The binder covered a surface of Vsr, a DNA mismatch endonuclease from Actinomycetes, made up of an alanine-rich helical face and an adjoining patch of strands and loops with several aromatic side chains. The binder was an 81-residue miniprotein that laid its first and third helices across this surface.

Target sequence, possibly a single domain of the protein: MRANRRRDTTPEMALRRALHAAGLRFRVDVPLPFDRRRRADVVFPRQKIAIFIDGCFWHRCPEHYTSPKANSAFWAEKAARNVELYHETNKRLEELGWTVLRFWEHQDLAGEPVHRVIEVLRLAES

Starting binder: NPNMASEEQIELIAQLGQMMKMFIKELKKQGKNVKKLKKILKKFEKILKKLLREKTKKLADELISLFLKFVREVVYVAENQ

This is the structural model for those sequences.
Amino acid sequence: MRANRRRDTTPEMALRRALHAAGLRFRVDVPLPFDRRRRADVVFPRQKIAIFIDGCFWHRCPEHYTSPKANSAFWAEKAARNVELYHETNKRLEELGWTVLRFWEHQDLAGEPVHRVIEVLRLAES
Amino acid sequence: NPNMASEEQIELIAQLGQMMKMFIKELKKQGKNVKKLKKILKKFEKILKKLLREKTKKLADELISLFLKFVREVVYVAENQ
Repeated sequence: MRANRRRDTTPEMALRRALHAAGLRFRVDVPLPFDRRRRADVVFPRQKIAIFIDGCFWHRCPEHYTSPKANSAFWAEKAARNVELYHETNKRLEELGWTVLRFWEHQDLAGEPVHRVIEVLRLAES
Repeated sequence: NPNMASEEQIELIAQLGQMMKMFIKELKKQGKNVKKLKKILKKFEKILKKLLREKTKKLADELISLFLKFVREVVYVAENQ
């Protein structure tokens, strides 16, 4: 409707287009089996591969991560919750037999990440 | 290899170290006692060097746990000093 996200700039769309151009078939925005509120950005269900694109909050450069002085505890706790969630999600998916790939939104998602996905798909078939 | 940390996980953990430095700098600027936080960071950096070489999940998990300990100390310092 309104472009909260510009059509040609979303990291998810960049990866999806590149995977599609590589001839791959996948599902998008898939709820996790143990928590329907959490979603994988791209899934290869047959191969049990789940792909997440992580935003800048986890990987902010020093310039962007600086918070107001009064909020240090708030930002530290928020960072901790995000790290715990990331770690728990990966662990639980891996325990269920899934391969988890995570890419950063600032990467060239049409480049090395696509090659990594293809490599993992090949390994899953052996 | 199920015992090996992914490259993405290793990159995340390295960025956690940069985040720890930023929290220490900010709290020190506020006049807080950051001695314990610096001690945790020093231990984190020592183990991170080992992770970059050995790349095991065990070392990655240890560093994540150490980061969480660091955050608990940040909260304590910010709220009680």

All structures here were modeled, and the effects on binding are estimates that no experiment has tested. Each candidate made one replacement in the baseline, the best design up to that point, and was compared with it.

## Candidate 1: position 67

F67->L, in the binder's third helix, underperformed in silico. The phenylalanine had rested on both A79 and V83 of the target helix, whereas leucine reached only V83. Among several shifts elsewhere, neighboring binder L68 lost its contact with target A80. The smaller side chain probably covered this face less well, and F67 was kept.

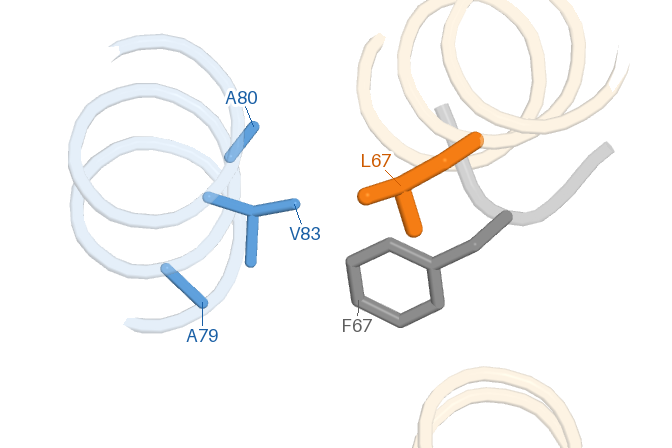
F67->L, with the old side chain in gray, the new one in orange, and target A79, A80 and V83 in blue. Throughout, dashed lines are the polar contacts of just the one model drawn; only those that persist from model to model count as bonds in the text.

## Candidate 2: position 26

E26->T, in the first helix, was predicted to be harmless but no improvement. Glutamate had only grazed target T66, S67, K69 and S72, and threonine was just as loosely associated with Y65, A70 and S72. The position appeared peripheral, and the baseline stood.

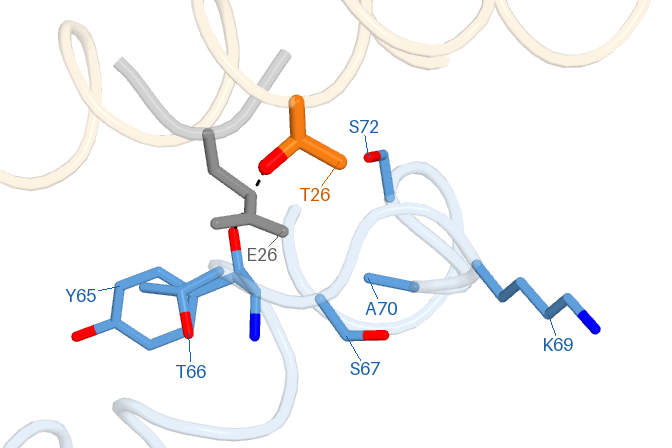
E26->T beside target Y65, T66, S67, K69, A70 and S72.

## Candidate 3: position 15

Q15->Y, in the first helix, came out level by the score. Tyrosine settled against target loop residues W58 and H59, which glutamine had merely brushed. The added aromatic contact brought no predicted benefit, and the replacement was not carried forward.

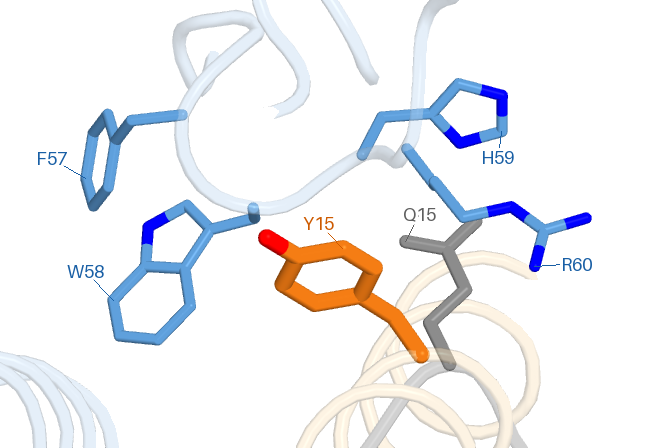
Q15->Y with target F57, W58, H59 and R60.

## Candidate 4: position 16

L16->F, in the first helix, was expected to reduce affinity. Both side chains touched target V83, but with phenylalanine present, binder M19 lost its contact with target A79, although a few contacts formed elsewhere. The bulkier ring may have disturbed the fit against the target helix. Leucine stayed.

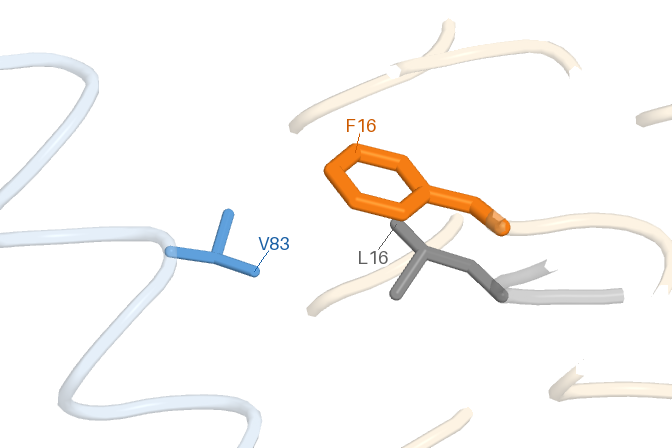
L16->F next to target V83.

## Candidate 5: position 11

E11->Y, in the first helix, left predicted binding about the same. Glutamate had both lain against target W104 and hydrogen-bonded to it, while tyrosine kept only the packing. That bond therefore seemed dispensable, at least with an aromatic ring in its place. The baseline retained E11.

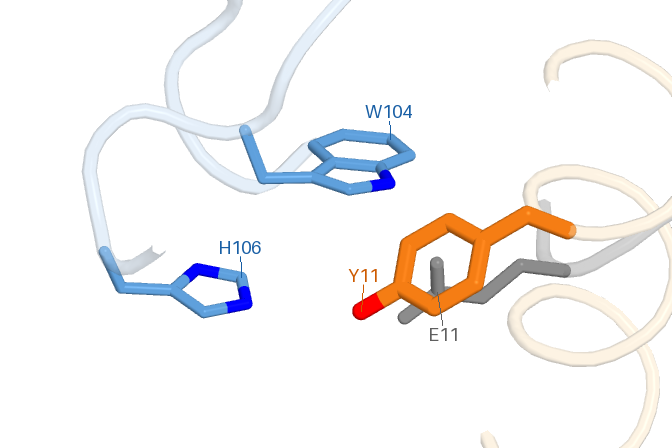
E11->Y with target W104 and H106.

## Candidate 6: position 8

E8->H, early in the first helix, outperformed the baseline in silico by a wide margin. Glutamate had leaned on target R102, with its negative charge close to that of target D54. Histidine hydrogen-bonded to D54 and Y86 of the target and nestled among those two, R102, F103 and W104.

The gain probably came from exchanging a repulsion for hydrogen bonds while fitting a flat ring into a partly aromatic site, though these contributions could not be separated. This design became the baseline.

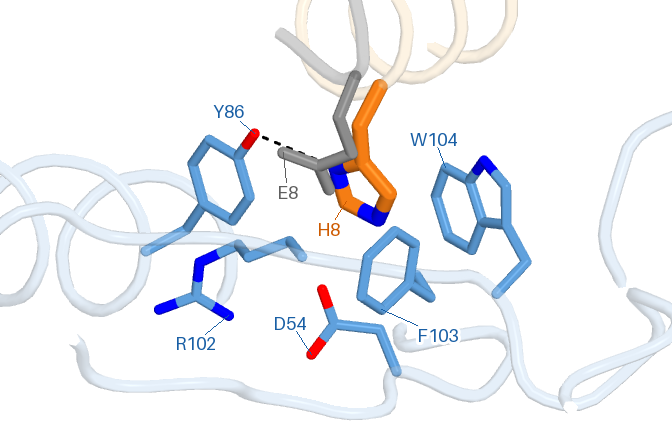
E8->H among target D54, Y86, R102, F103 and W104.

## Candidate 7: position 15

Q15->M was expected neither to help nor to hurt. In the new baseline, glutamine made a hydrogen bond to target W58, and methionine traded it for nonpolar contact with W58 and W104. Together with the tyrosine result, this suggested a tolerant position. Glutamine remained.

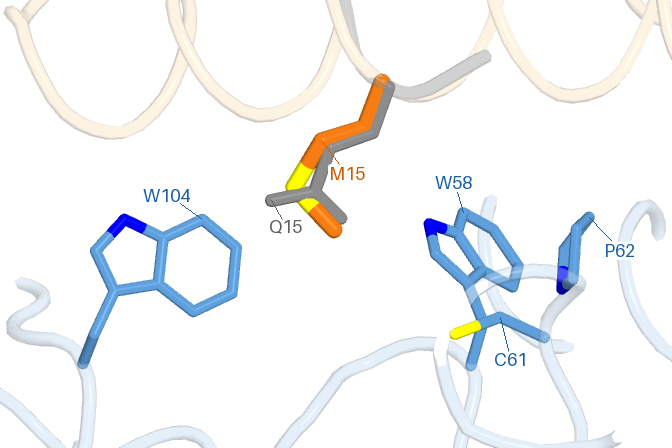
Q15->M with target W58, C61, P62 and W104.

## Candidate 8: position 9

Q9->V, in the first helix, made no appreciable difference in silico. Valine sat against target Y86, which glutamine had scarcely reached. Nonpolar contact alone apparently added little here, and the baseline was unchanged.

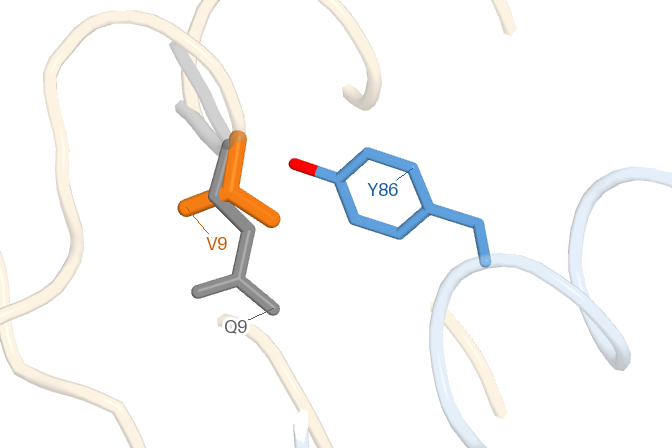
Q9->V beside target Y86.

## Candidate 9: position 9

Q9->T was expected to enhance affinity. In place of glutamine's glancing contact, threonine made hydrogen bonds to target Y86 through both its side chain and its backbone. Threonine is close to valine in size and branching but carries a hydroxyl, so the comparison pointed to hydrogen bonding as the source of the gain. T9 joined H8 in the baseline.

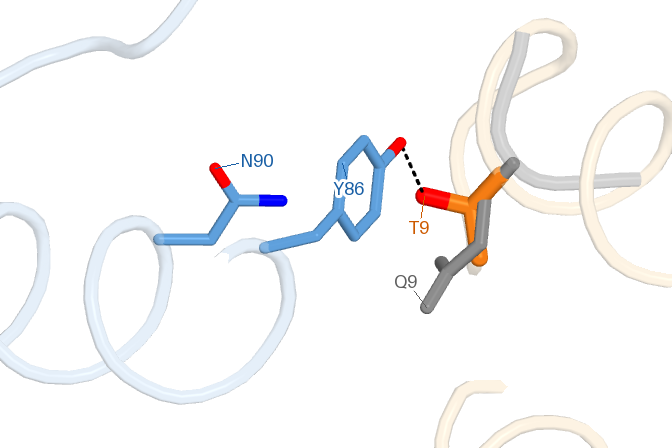
Q9->T with target Y86 and N90.

## Candidate 10: position 63

L63->A, in the third helix, was predicted to be harmless. Neither leucine nor alanine made a persistent contact with the target, which likely explained why shortening the side chain mattered so little. It offered no advantage and was not kept.

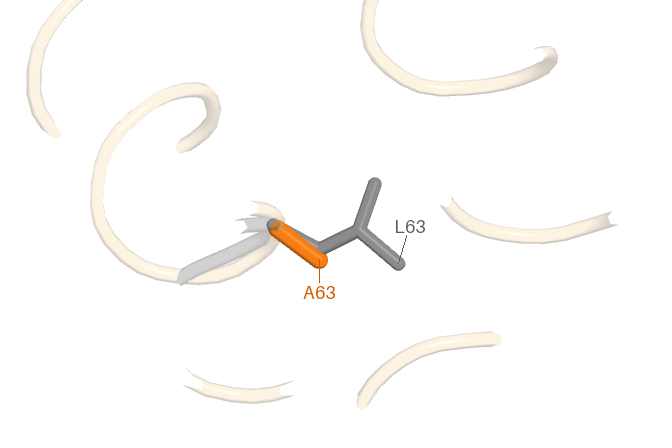
L63->A, with no target residue near enough to be drawn.

## Candidate 11: position 8

H8->V was inferior by the score. Valine could not make histidine's hydrogen bonds to target D54 and Y86, and it lay against N90, V100 and R102 in a shifted pose. Binder T9 also lost hydrogen bonding to target Y86, and binder E11 came away from target W104.

New contacts, including a salt bridge from binder E7 to target R116, evidently did not compensate. Histidine seemed to hold this end of the first helix in position, and it was retained.

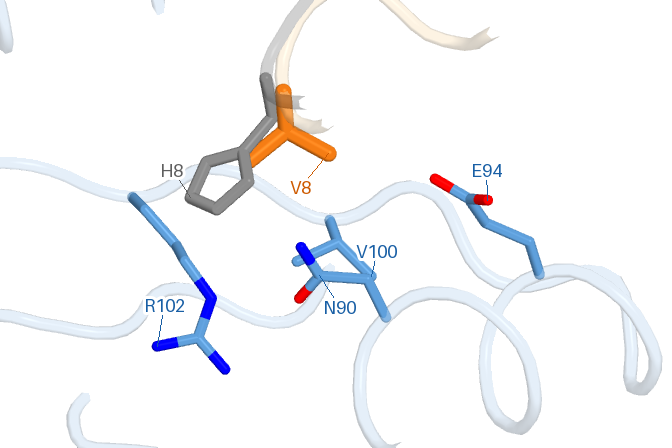
H8->V, with the old binder laid onto the new pose, near target N90, E94, V100 and R102.

## Candidate 12: position 12

L12->F, in the first helix, performed on a par with the baseline in silico. Phenylalanine preserved leucine's contacts with target Y86 and W104 and exchanged F57 for V83. This hydrophobic site appeared to have room for either side chain, and leucine stayed.

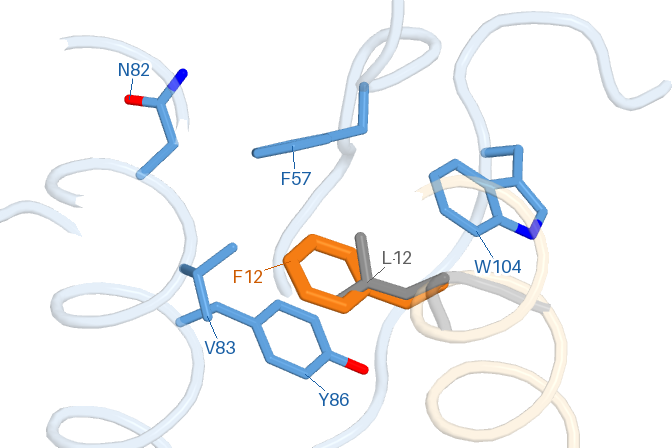
L12->F among target F57, N82, V83, Y86 and W104.

## Candidate 13: position 79

E79->Q, near the end of the third helix, was neutral by the score. Glutamate had no lasting target contact, and glutamine only skimmed target A73. Removing a charge at the rim seemed to matter little, and the replacement was set aside.

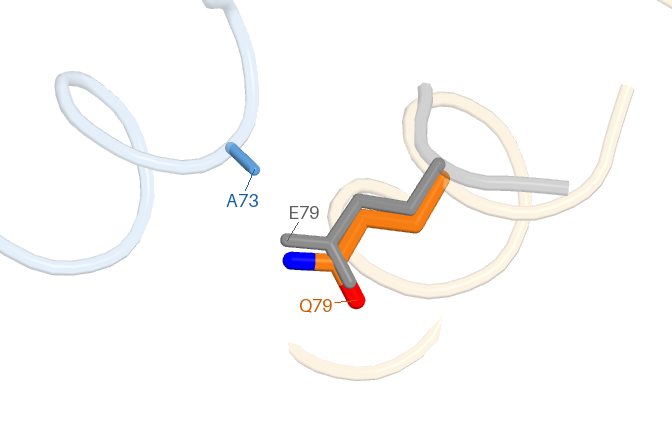
E79->Q near target A73.

## Candidate 14: position 11

E11->R was predicted to be harmful. Arginine gave up both the hydrogen bond and the packing that glutamate had with target W104, leaving only faint contact with that residue and target E63. Tyrosine, tested on the earlier baseline, had lost the bond without penalty, so the lost packing was the likelier cause, though the charge reversal may have contributed. E11 was kept.

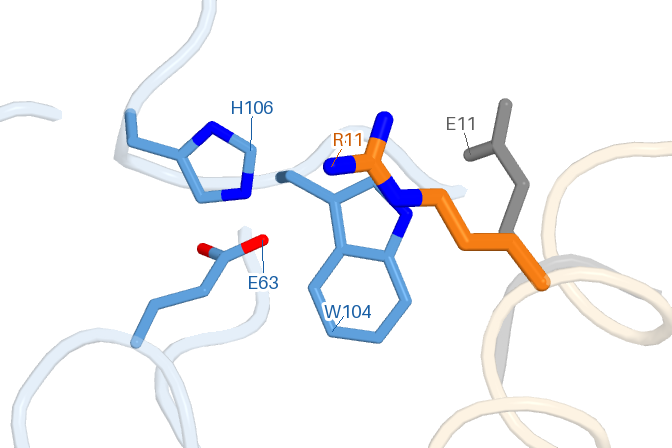
E11->R with target E63, W104 and H106.

## Candidate 15: position 68

L68->Y, in the third helix, was expected to hurt binding. Tyrosine maintained leucine's contacts with target A80 and E84, added V83, and hydrogen-bonded to the backbone of E84. These contacts did not account for the poorer result. Leucine remained in the baseline.

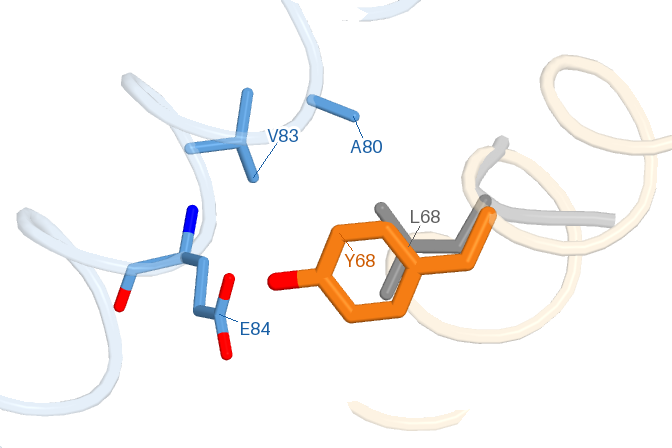
L68->Y against target A80, V83 and E84.

## Candidate 16: position 38

K38->E, in the second helix, left expected affinity essentially unchanged. Neither lysine nor glutamate engaged the target consistently, so the reversed charge presumably had little to act on. It was not adopted.

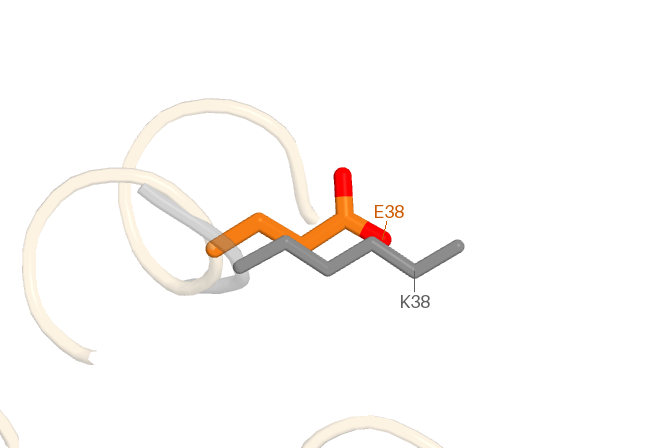
K38->E, with no target residue close enough to show.

## The resulting design and its interface

The best design was candidate 9, which carried E8->H/Q9->T and was far superior to the start by the score. Its interface was predicted with confidence.

Final binder: NPNMASEHTIELIAQLGQMMKMFIKELKKQGKNVKKLKKILKKFEKILKKLLREKTKKLADELISLFLKFVREVVYVAENQ

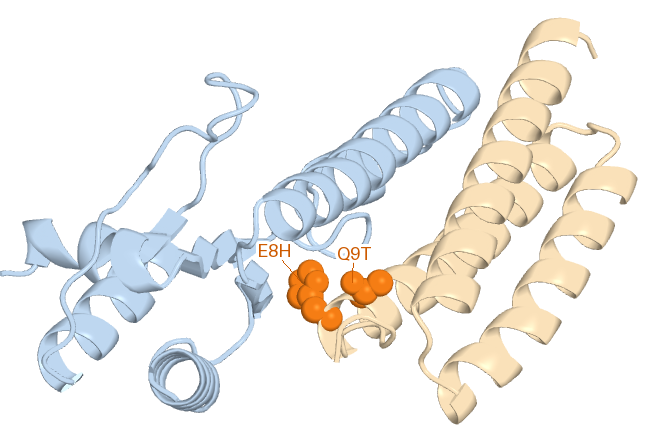
The whole final complex, with the target in pale blue, the binder in pale orange and the side chains of E8->H/Q9->T as orange spheres.

The predictions favored a polar anchor early in the binder's first helix. Histidine at position 8 bonded to target D54 and Y86, and threonine at position 9 added hydrogen bonds to Y86. Position 11 appeared to need a side chain able to lie against target W104, as glutamate and tyrosine did. Position 12 accepted leucine or phenylalanine, and position 15 tolerated glutamine, tyrosine or methionine.

Along the target helix, the models preferred hydrophobic side chains of the existing sizes: leucine at binder positions 16 and 68 and phenylalanine at 67, together covering target A79, A80, V83 and E84. Binder M19, F23, I64, V71, V74 and V75 extended this surface, and binder K57 formed a salt bridge with target E94, but none of these was varied.

The predictions argued against an acid at binder position 8, beside target D54, and against giving up histidine there for valine. They also disfavored arginine at 11, the aromatic replacements at 16 and 68, and shrinking 67 to leucine. Extra contact alone was no guarantee of better predicted binding, and replacements at the rim or away from the target changed little.